How do you grip a surface where greasy side chains, charged glutamates and bare backbone lie side by side? That is the problem posed by this helix-and-strand site on a GIY-YIG domain-containing protein from a Puniceicoccaceae bacterium.

The target: MSSYSQSGTWSVYIIRCADSTLYTGISTNVTRRFEEHTSSSPRSAKYLRGRTPLELIYAKEIGTQSEATIEERRIKALTKAQKLNLVAELS

The starting binder, a nanobody: QVQLQESGGGLVAAGGSLRLSCAASGNISDSIYLGWYRQAPGKERELVASIFSGGTTNYADSVKGRFTISRDNAKNTVYLAMASLKPEDTAVYYCAANDLLGSGSSGGGGQVYYYWGQGTQVTVSS

The predicted pose of the binder on its target:
């Protein structure tokens, strides 16, 4: 069994790295996922491990995993300025 | 609703130590993390150290080995122990809390929200 079937609502999130680059991901538990990234655990994204400290600057509850994946892809296609504008609109 | 109050800043000689405190006056038990940021003259504010409710800590490379963040959940207080201080550590230090209570919940439009203190000046003389 390897299907990702965790219950709960999926969110999209954006992390700002120490070098000011932005990382986009999805999770059913953004708090846990963000902590995993900051701890440099085996579960953390490889891209993030050399870029600490990390800041969580955006999170939005989306819905199903499929819906969140679509939103993740949309956000990843945005420029850095567009991503930061997205963050500012919510704050 | 959270309010944050920093204390413990001041003037200290290079090589010295200070301990900053950040008292919260609200429910922060579910906050993602508490942290210390600093802003030096002419520079952008930067994350110095953070701590999660579970004890995970995170540090800027420039302070690793010298600064220690800790949390007392019973007192809703976060501390930053600063040792081996350098003139480059001179800045206004801000306490911040990150709120994501809607993460994984059915509350639409979840949002990252930062609560900020007023800041406390740390000046390290050479």
């Amino acid at each position: 069994m390897s299907s990702y079937s965790q219950s709960g609502t999926w969110s999209v999130y954006i992390i700002r790295c120490a070098d000011s680059t932005l990382y986009t991901g999805i999770s059913t538990n953004v708090t846990r996922r963000f902590e995993e990234h900051t701890s440099s655990s085996p579960r953390s994204a490889k891209y993030l491990r050399g870029r600490t400290p990390l800041e969580l600057i955006y999170a939005k509850e989306i819905g199903t995993q499929s819906e969140a994946t679509i939103e993740e892809r949309r956000i990843k296609a945005l420029t850095k300025a567009q991503k930061l504008n997205l963050v500012a609109e919510l704050s | 609703q959270v309010q944050l109050q920093e204390s413990g800043g001041g003037l200290v000689a290079a090589g010295g130590s200070l301990r900053l405190s950040c008292a919260a006056s609200g429910n922060i038990s579910d906050s993602i993390y508490l942290g210390w940021y600093r802003q030096a003259p002419g520079k952008e504010r930067e994350l110095v150290a953070s701590i999660f409710s579970g004890g995970t800590t995170n540090y800027a490379d420039s302070v690793k080995g010298r600064f220690t963040i800790s949390r007392d959940n019973a007192k809703n207080t976060v501390y930053l122990a600063m040792a081996s201080l350098k003139p480059e550590d001179t800045a206004v230090y801000y306490c911040a809390a990150n709120d994501l209570l809607g993460s994984g919940s059915s509350g639409g439009g979840g949002q990252v929200y930062y609560y900020w203190g007023q800041g406390t000046q740390v000046t390290v003389s050479s």

Numbering is sequential along each chain, not by an antibody scheme. All structures and binding outcomes here are computed predictions, not measurements. Each mutant is compared with the parent, the best binder so far, and its mutations carry forward only if it does better.

G102Y adds an aromatic ring in CDR3, where glycine has no lasting target contact. Is it something I'd regret ordering?

Prediction: Not really; binding is about unchanged. The tyrosine rests against target E61, apparently to little benefit.

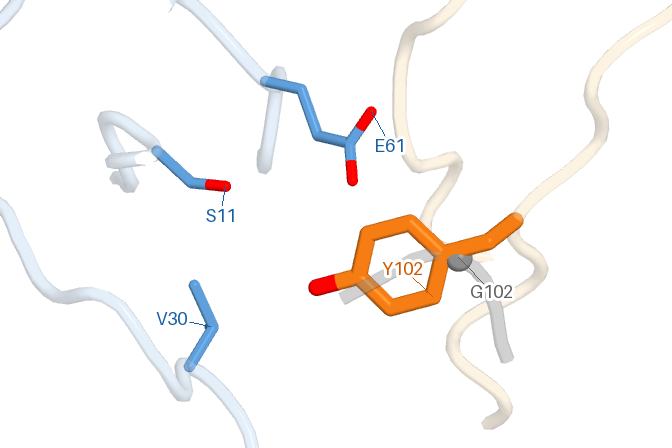
G102Y near target S11, V30 and E61, with the old residue gray, the new orange and the target blue. Throughout, dashed lines are the polar contacts of just the one model drawn; the text counts only contacts that most of the models share.

G54R+G104H replaces a CDR2 glycine that grazes target E35 and a CDR3 glycine that grazes target T28 and E61. Is this mutant a weaker or stronger partner?

Prediction: Apparently neither. Despite its opposite charge, arginine only brushes E35, and histidine finds no steady partner. Binder N58 gains a hydrogen bond to the backbone of target L54.

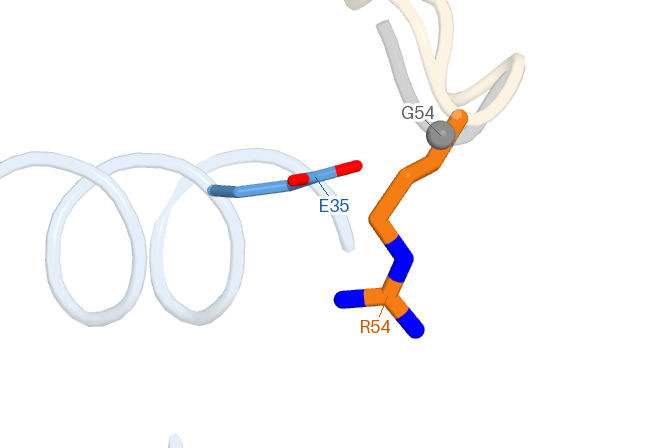
G54R beside target E35.

I32S+G110D swaps a CDR1 isoleucine lying against target T31 and F34, and a CDR3 glycine skimming target A59, K60 and E61. Does it bind better?

Prediction: No, far worse. No reliable bound arrangement emerges. Lost hydrophobic packing, an acid beside the target strand, or both could be responsible.

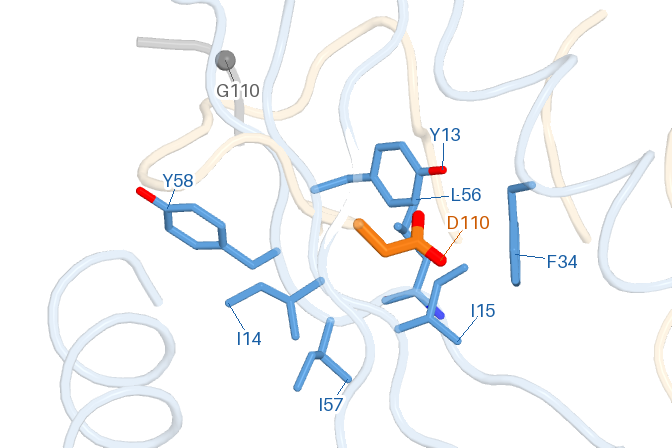
G110D overlaid on the parent, with target F34, L56, I57 and Y58.

G54N puts an amide on the CDR2 glycine at the edge of target E35. Which way does affinity shift?

Prediction: Downward, and the binder's placement becomes uncertain. Size alone seems an unlikely cause, since the mutant with arginine here held level.

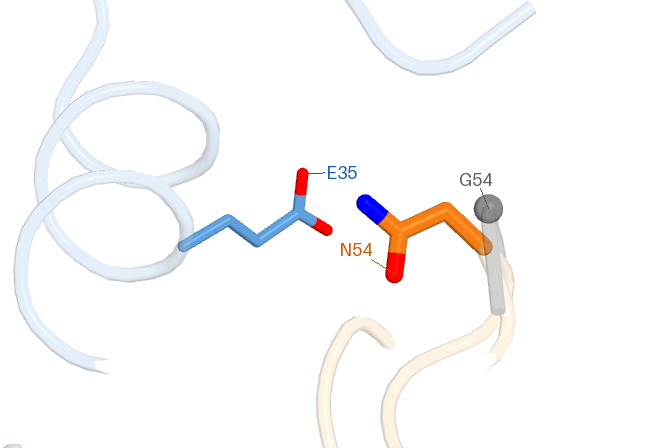
G54N beside target E35.

T56Q lengthens a CDR2 residue that hydrogen-bonds to target E35 and sits against E35 and S39. Is the change favorable?

Prediction: Neutral. Glutamine keeps the S39 contact and bonds to target T38 instead, while binder N58 slips off target P53. One polar contact seems to substitute for another.

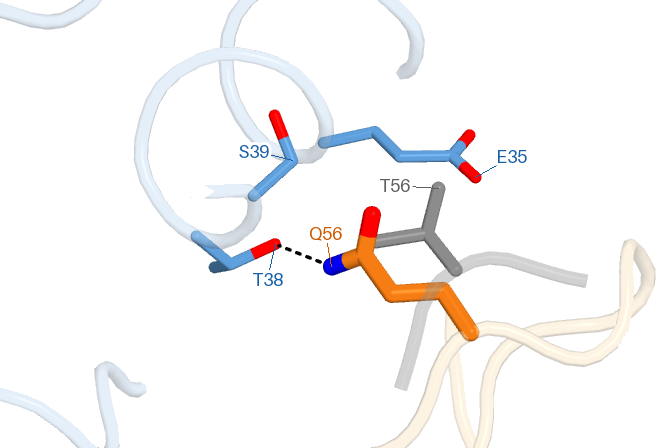
T56Q with target E35, T38 and S39.

Y114D replaces the CDR3 tyrosine that hydrogen-bonds to the backbone of target L56. A help, a hindrance, or neither?

Prediction: A hindrance, with no dependable docking. Aspartate is probably too short to make that bond, and its charge may sit poorly near target E55.

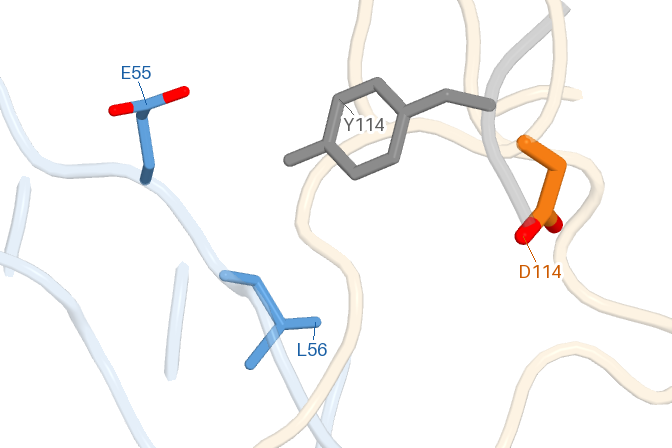
Y114D overlaid on the parent, with target E55 and L56.

F52L+N58G trims two CDR2 residues: phenylalanine covers target F34, E35 and T38, and asparagine meets target T38 and P53. Would I regret ordering it?

Prediction: Not really; binding stays about level. Leucine reaches the same three residues, suggesting the ring is dispensable, while glycine scarcely reaches P53. The binder shifts, bringing its T56 onto target T38 and its L100 off target V30.

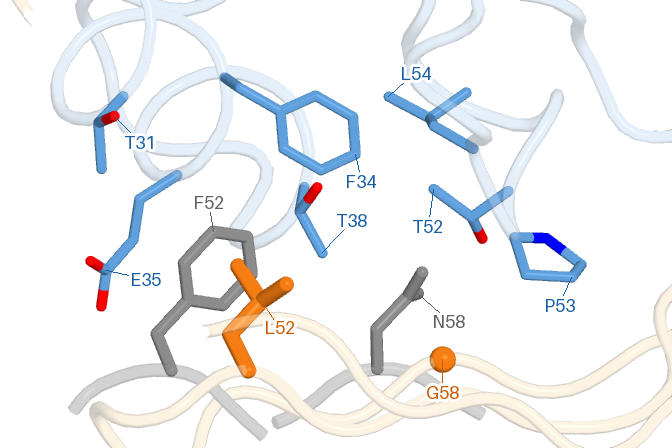
F52L+N58G with target F34, E35, T38 and P53.

F52Y+L100F adds a hydroxyl to that same phenylalanine and enlarges the CDR3 leucine resting on target V30. Is this a weaker or stronger partner?

Prediction: Weaker, it appears. The complex is too uncertain to read contacts from, but either larger side chain might crowd the interface.

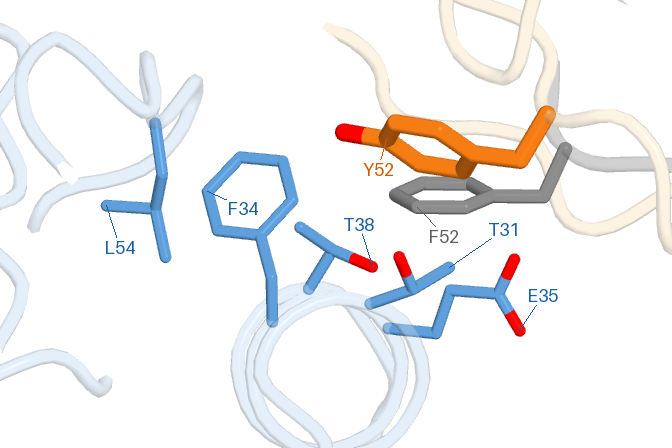
F52Y with target T31, F34, E35, T38 and L54.

N58Y+S105N changes the asparagine against target T38 and P53, plus a CDR3 serine that brushes target E61. Does binding improve?

Prediction: No, it gets worse, and the binder has no clear placement. Tyrosine may be too bulky beside P53, though S105N could also contribute.

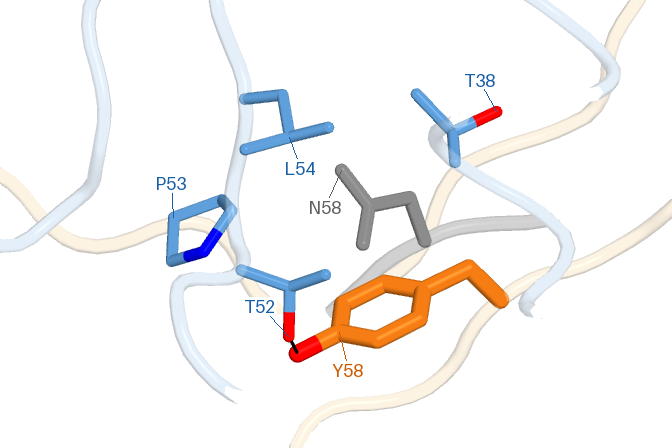
N58Y with target T38, T52, P53 and L54.

S53R+G102Y alters one residue each in CDR2 and CDR3, neither in steady contact with the target. Which way does affinity move?

Prediction: Upward, making this the new parent. Arginine holds no lasting contact, and tyrosine only grazes target E61. G102Y alone was neutral, which points to S53R or the pairing. Binder N58 bonds to the target L54 backbone, but that bond appeared earlier without benefit, so the contacts leave this gain unexplained.

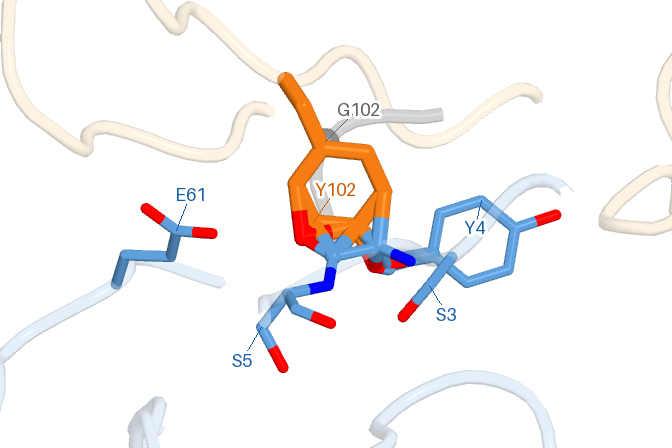
G102Y with target S3, Y4, S5 and E61.

N58A removes the amide that now touches target T38 and P53 and bonds to the target L54 backbone. Is that favorable for binding?

Prediction: Yes, and this mutant becomes the parent. Alanine keeps the P53 contact, and binder T56 settles onto target T38. A methyl group may fit here without the cost of stripping water from an amide.

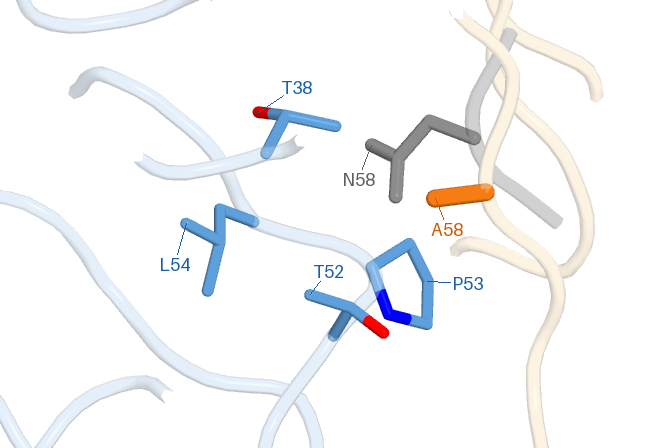
N58A with target T38, T52, P53 and L54.

S105D makes an acid of the CDR3 serine lightly touching target E61. What's the verdict: help, hindrance, or neither?

Prediction: A major hindrance, leaving no trustworthy bound structure. Repulsion from target glutamates such as E61 or E89 is a plausible cause.

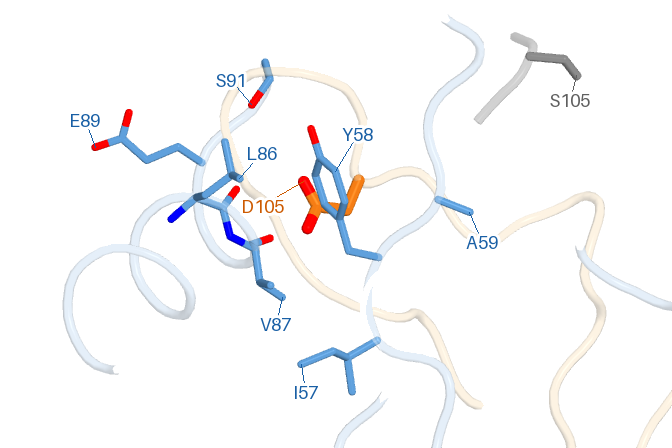
S105D overlaid on the parent, with target I57, Y58, A59 and E89.

A58L+Q111D enlarges the CDR2 alanine on target P53 and replaces a CDR3 glutamine leaning on target L90. Is this an order I'd regret?

Prediction: Probably; binding gets much worse and the docking is unresolved. Crowding at binder position 58 and another acid in CDR3 are both suspects, and this mutant cannot separate them.

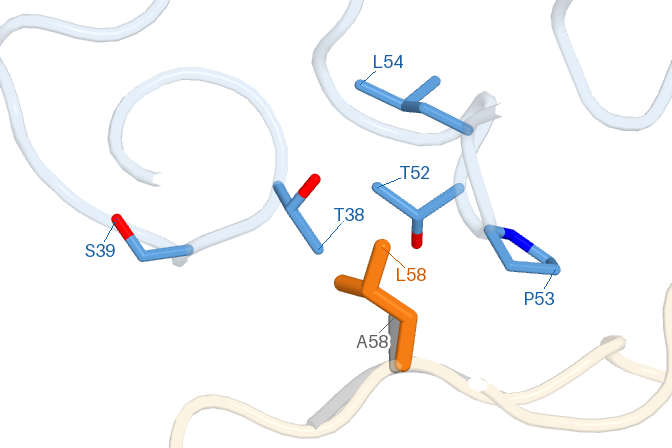
A58L overlaid on the parent, with target T38, S39, P53 and L54.

I32P+G110N replaces the CDR1 isoleucine on target T31 and F34, and the CDR3 glycine whose backbone now bonds to that of target A59. Weaker or stronger?

Prediction: Much weaker, it appears. Proline keeps only T31, asparagine merely skims target A59, K60 and E61, and binder framework residue Y37 loses its hydrogen bond to target E55. Either mutation could distort its loop.

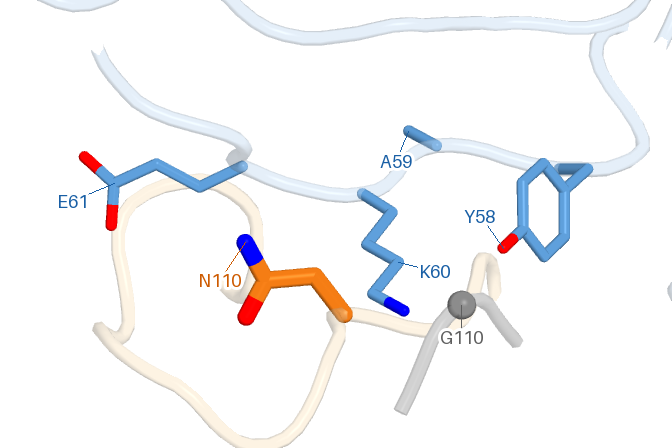
G110N with target Y58, A59, K60 and E61.

Y114L puts a nonpolar side chain in place of the tyrosine bonded to the target L56 backbone. Does it bind better?

Prediction: No, worse. Leucine makes no sustained target contact. Together with the aspartate result, this suggests the position needs tyrosine's reach and hydroxyl.

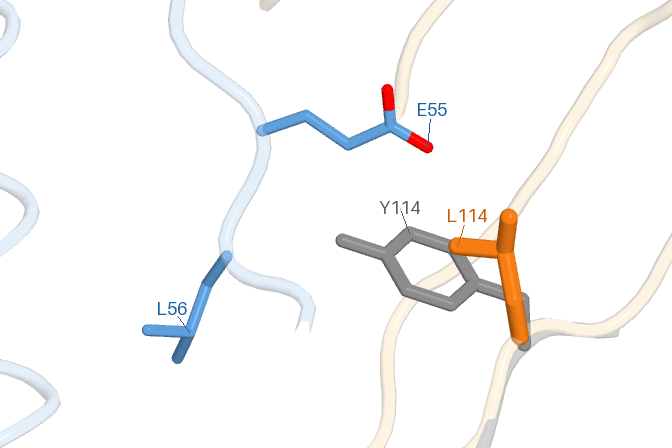
Y114L with target E55 and L56.

G54K+G109S changes two glycines with glancing contacts, one in CDR2 by target E35 and one in CDR3 by target K60 and S91. Where does affinity go?

Prediction: Likely in neither direction. Lysine lies against E35 and serine brushes target L90. Pairing charges here may earn little because water competes for both.

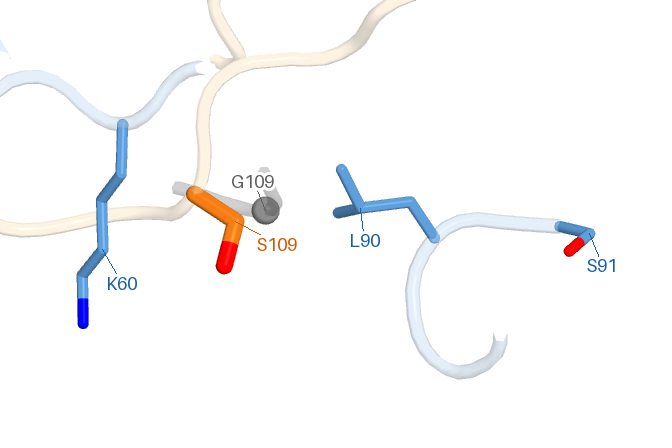
G109S with target K60, L90 and S91.

V112K puts a charge where a CDR3 valine nestles against target L56, I57 and Y58. Is it a favorable change?

Prediction: No, strongly unfavorable, and no convincing complex forms. A long, charged side chain probably cannot replace compact valine on this hydrophobic stretch of strand.

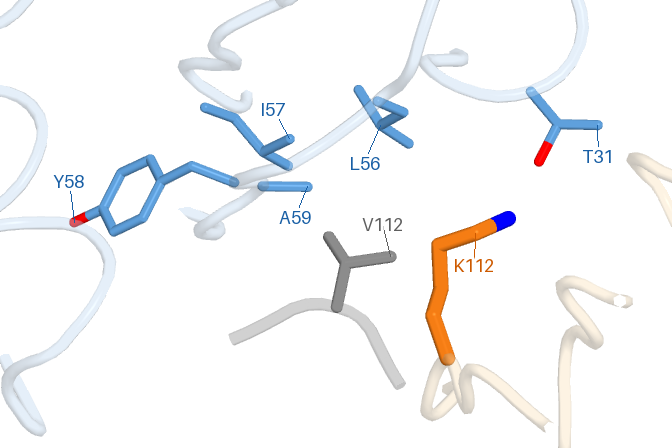
V112K overlaid on the parent, with target L56, I57, Y58 and A59.

S103Y+Q111K changes two CDR3 residues: a serine currently without a steady partner and the glutamine on target L90. Help, hindrance, or neither?

Prediction: A help, and both mutations carry forward. Tyrosine lies against target A59, while lysine lightly touches target I57, Y58, V87, E89 and L90. Binder V112 gains a backbone-to-backbone hydrogen bond with target I57. Added packing, positive charge near E89, or both may seat the loop better.

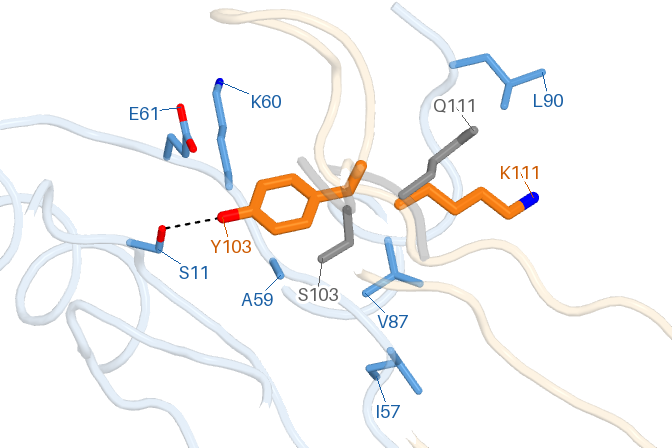
S103Y+Q111K with target I57, A59, E61, V87 and L90.

I32V+G54N shortens the CDR1 isoleucine on target T31 and replaces the CDR2 glycine grazing target E35. Would I regret this one?

Prediction: Probably; binding gets worse. Valine keeps T31 and asparagine hydrogen-bonds to E35, but binder T56 loses its hold on E35, and binder V112 loses its backbone bond to target I57. Asparagine may compete with T56, consistent with G54N hurting alone, though valine could share the blame.

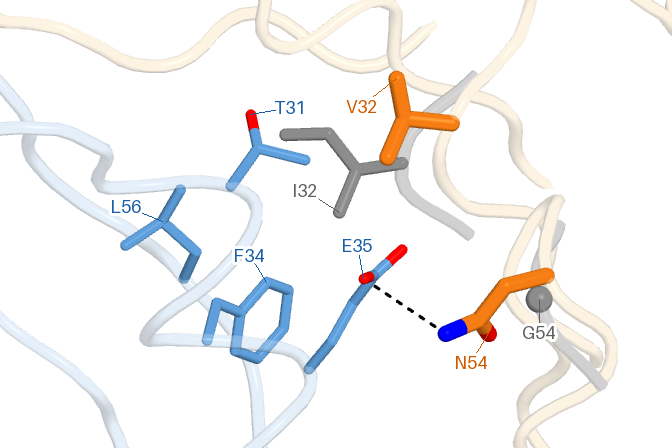
I32V+G54N with target T31, F34, E35 and L56.

The best design overall carries S53R+N58A+G102Y+S103Y+Q111K. It is predicted to bind far better than the start, with moderate confidence in the modelled interface.

Its sequence: QVQLQESGGGLVAAGGSLRLSCAASGNISDSIYLGWYRQAPGKERELVASIFRGGTTAYADSVKGRFTISRDNAKNTVYLAMASLKPEDTAVYYCAANDLLYYGSSGGGGKVYYYWGQGTQVTVSS

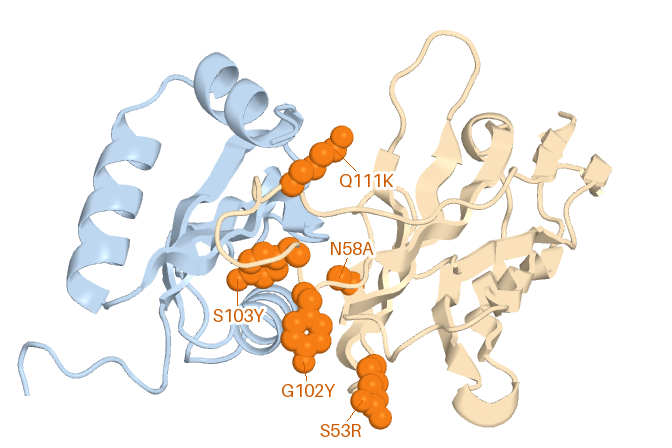
The final complex, with the target pale blue, the binder pale orange and side chains that differ from the start as orange spheres.

So what does this target want? Along its strand, the predictions favor a CDR3 that pairs with exposed backbone: glycine at binder position 110 bonding to target A59, a compact hydrophobic valine at 112 against target L56 to Y58, and tyrosine at 114 reaching target L56. Binder L100 also rests on L56, and Y103 and K111 are favored as a pair. From the framework, Y37 bonds to target E55 and L47 meets target P53, though neither is tested by mutation.

On the helix, the favored design lays binder I32, Y33 and F52 across target T31, F34 and T38, with polar T56 bonding to target E35. Leucine at binder position 52 and glutamine at 56 appear tolerable. Position 58 does best with a small alanine against target P53, and binder R53 accompanies a gain without an evident contact.

The predictions argue against aspartate in CDR3, most clearly at 105 and 114, and against lysine at 112, leucine at 114 and asparagine at 54. Bulky residues at 58 and replacements for binder I32 or G110 also look risky, though that evidence comes only from double mutants.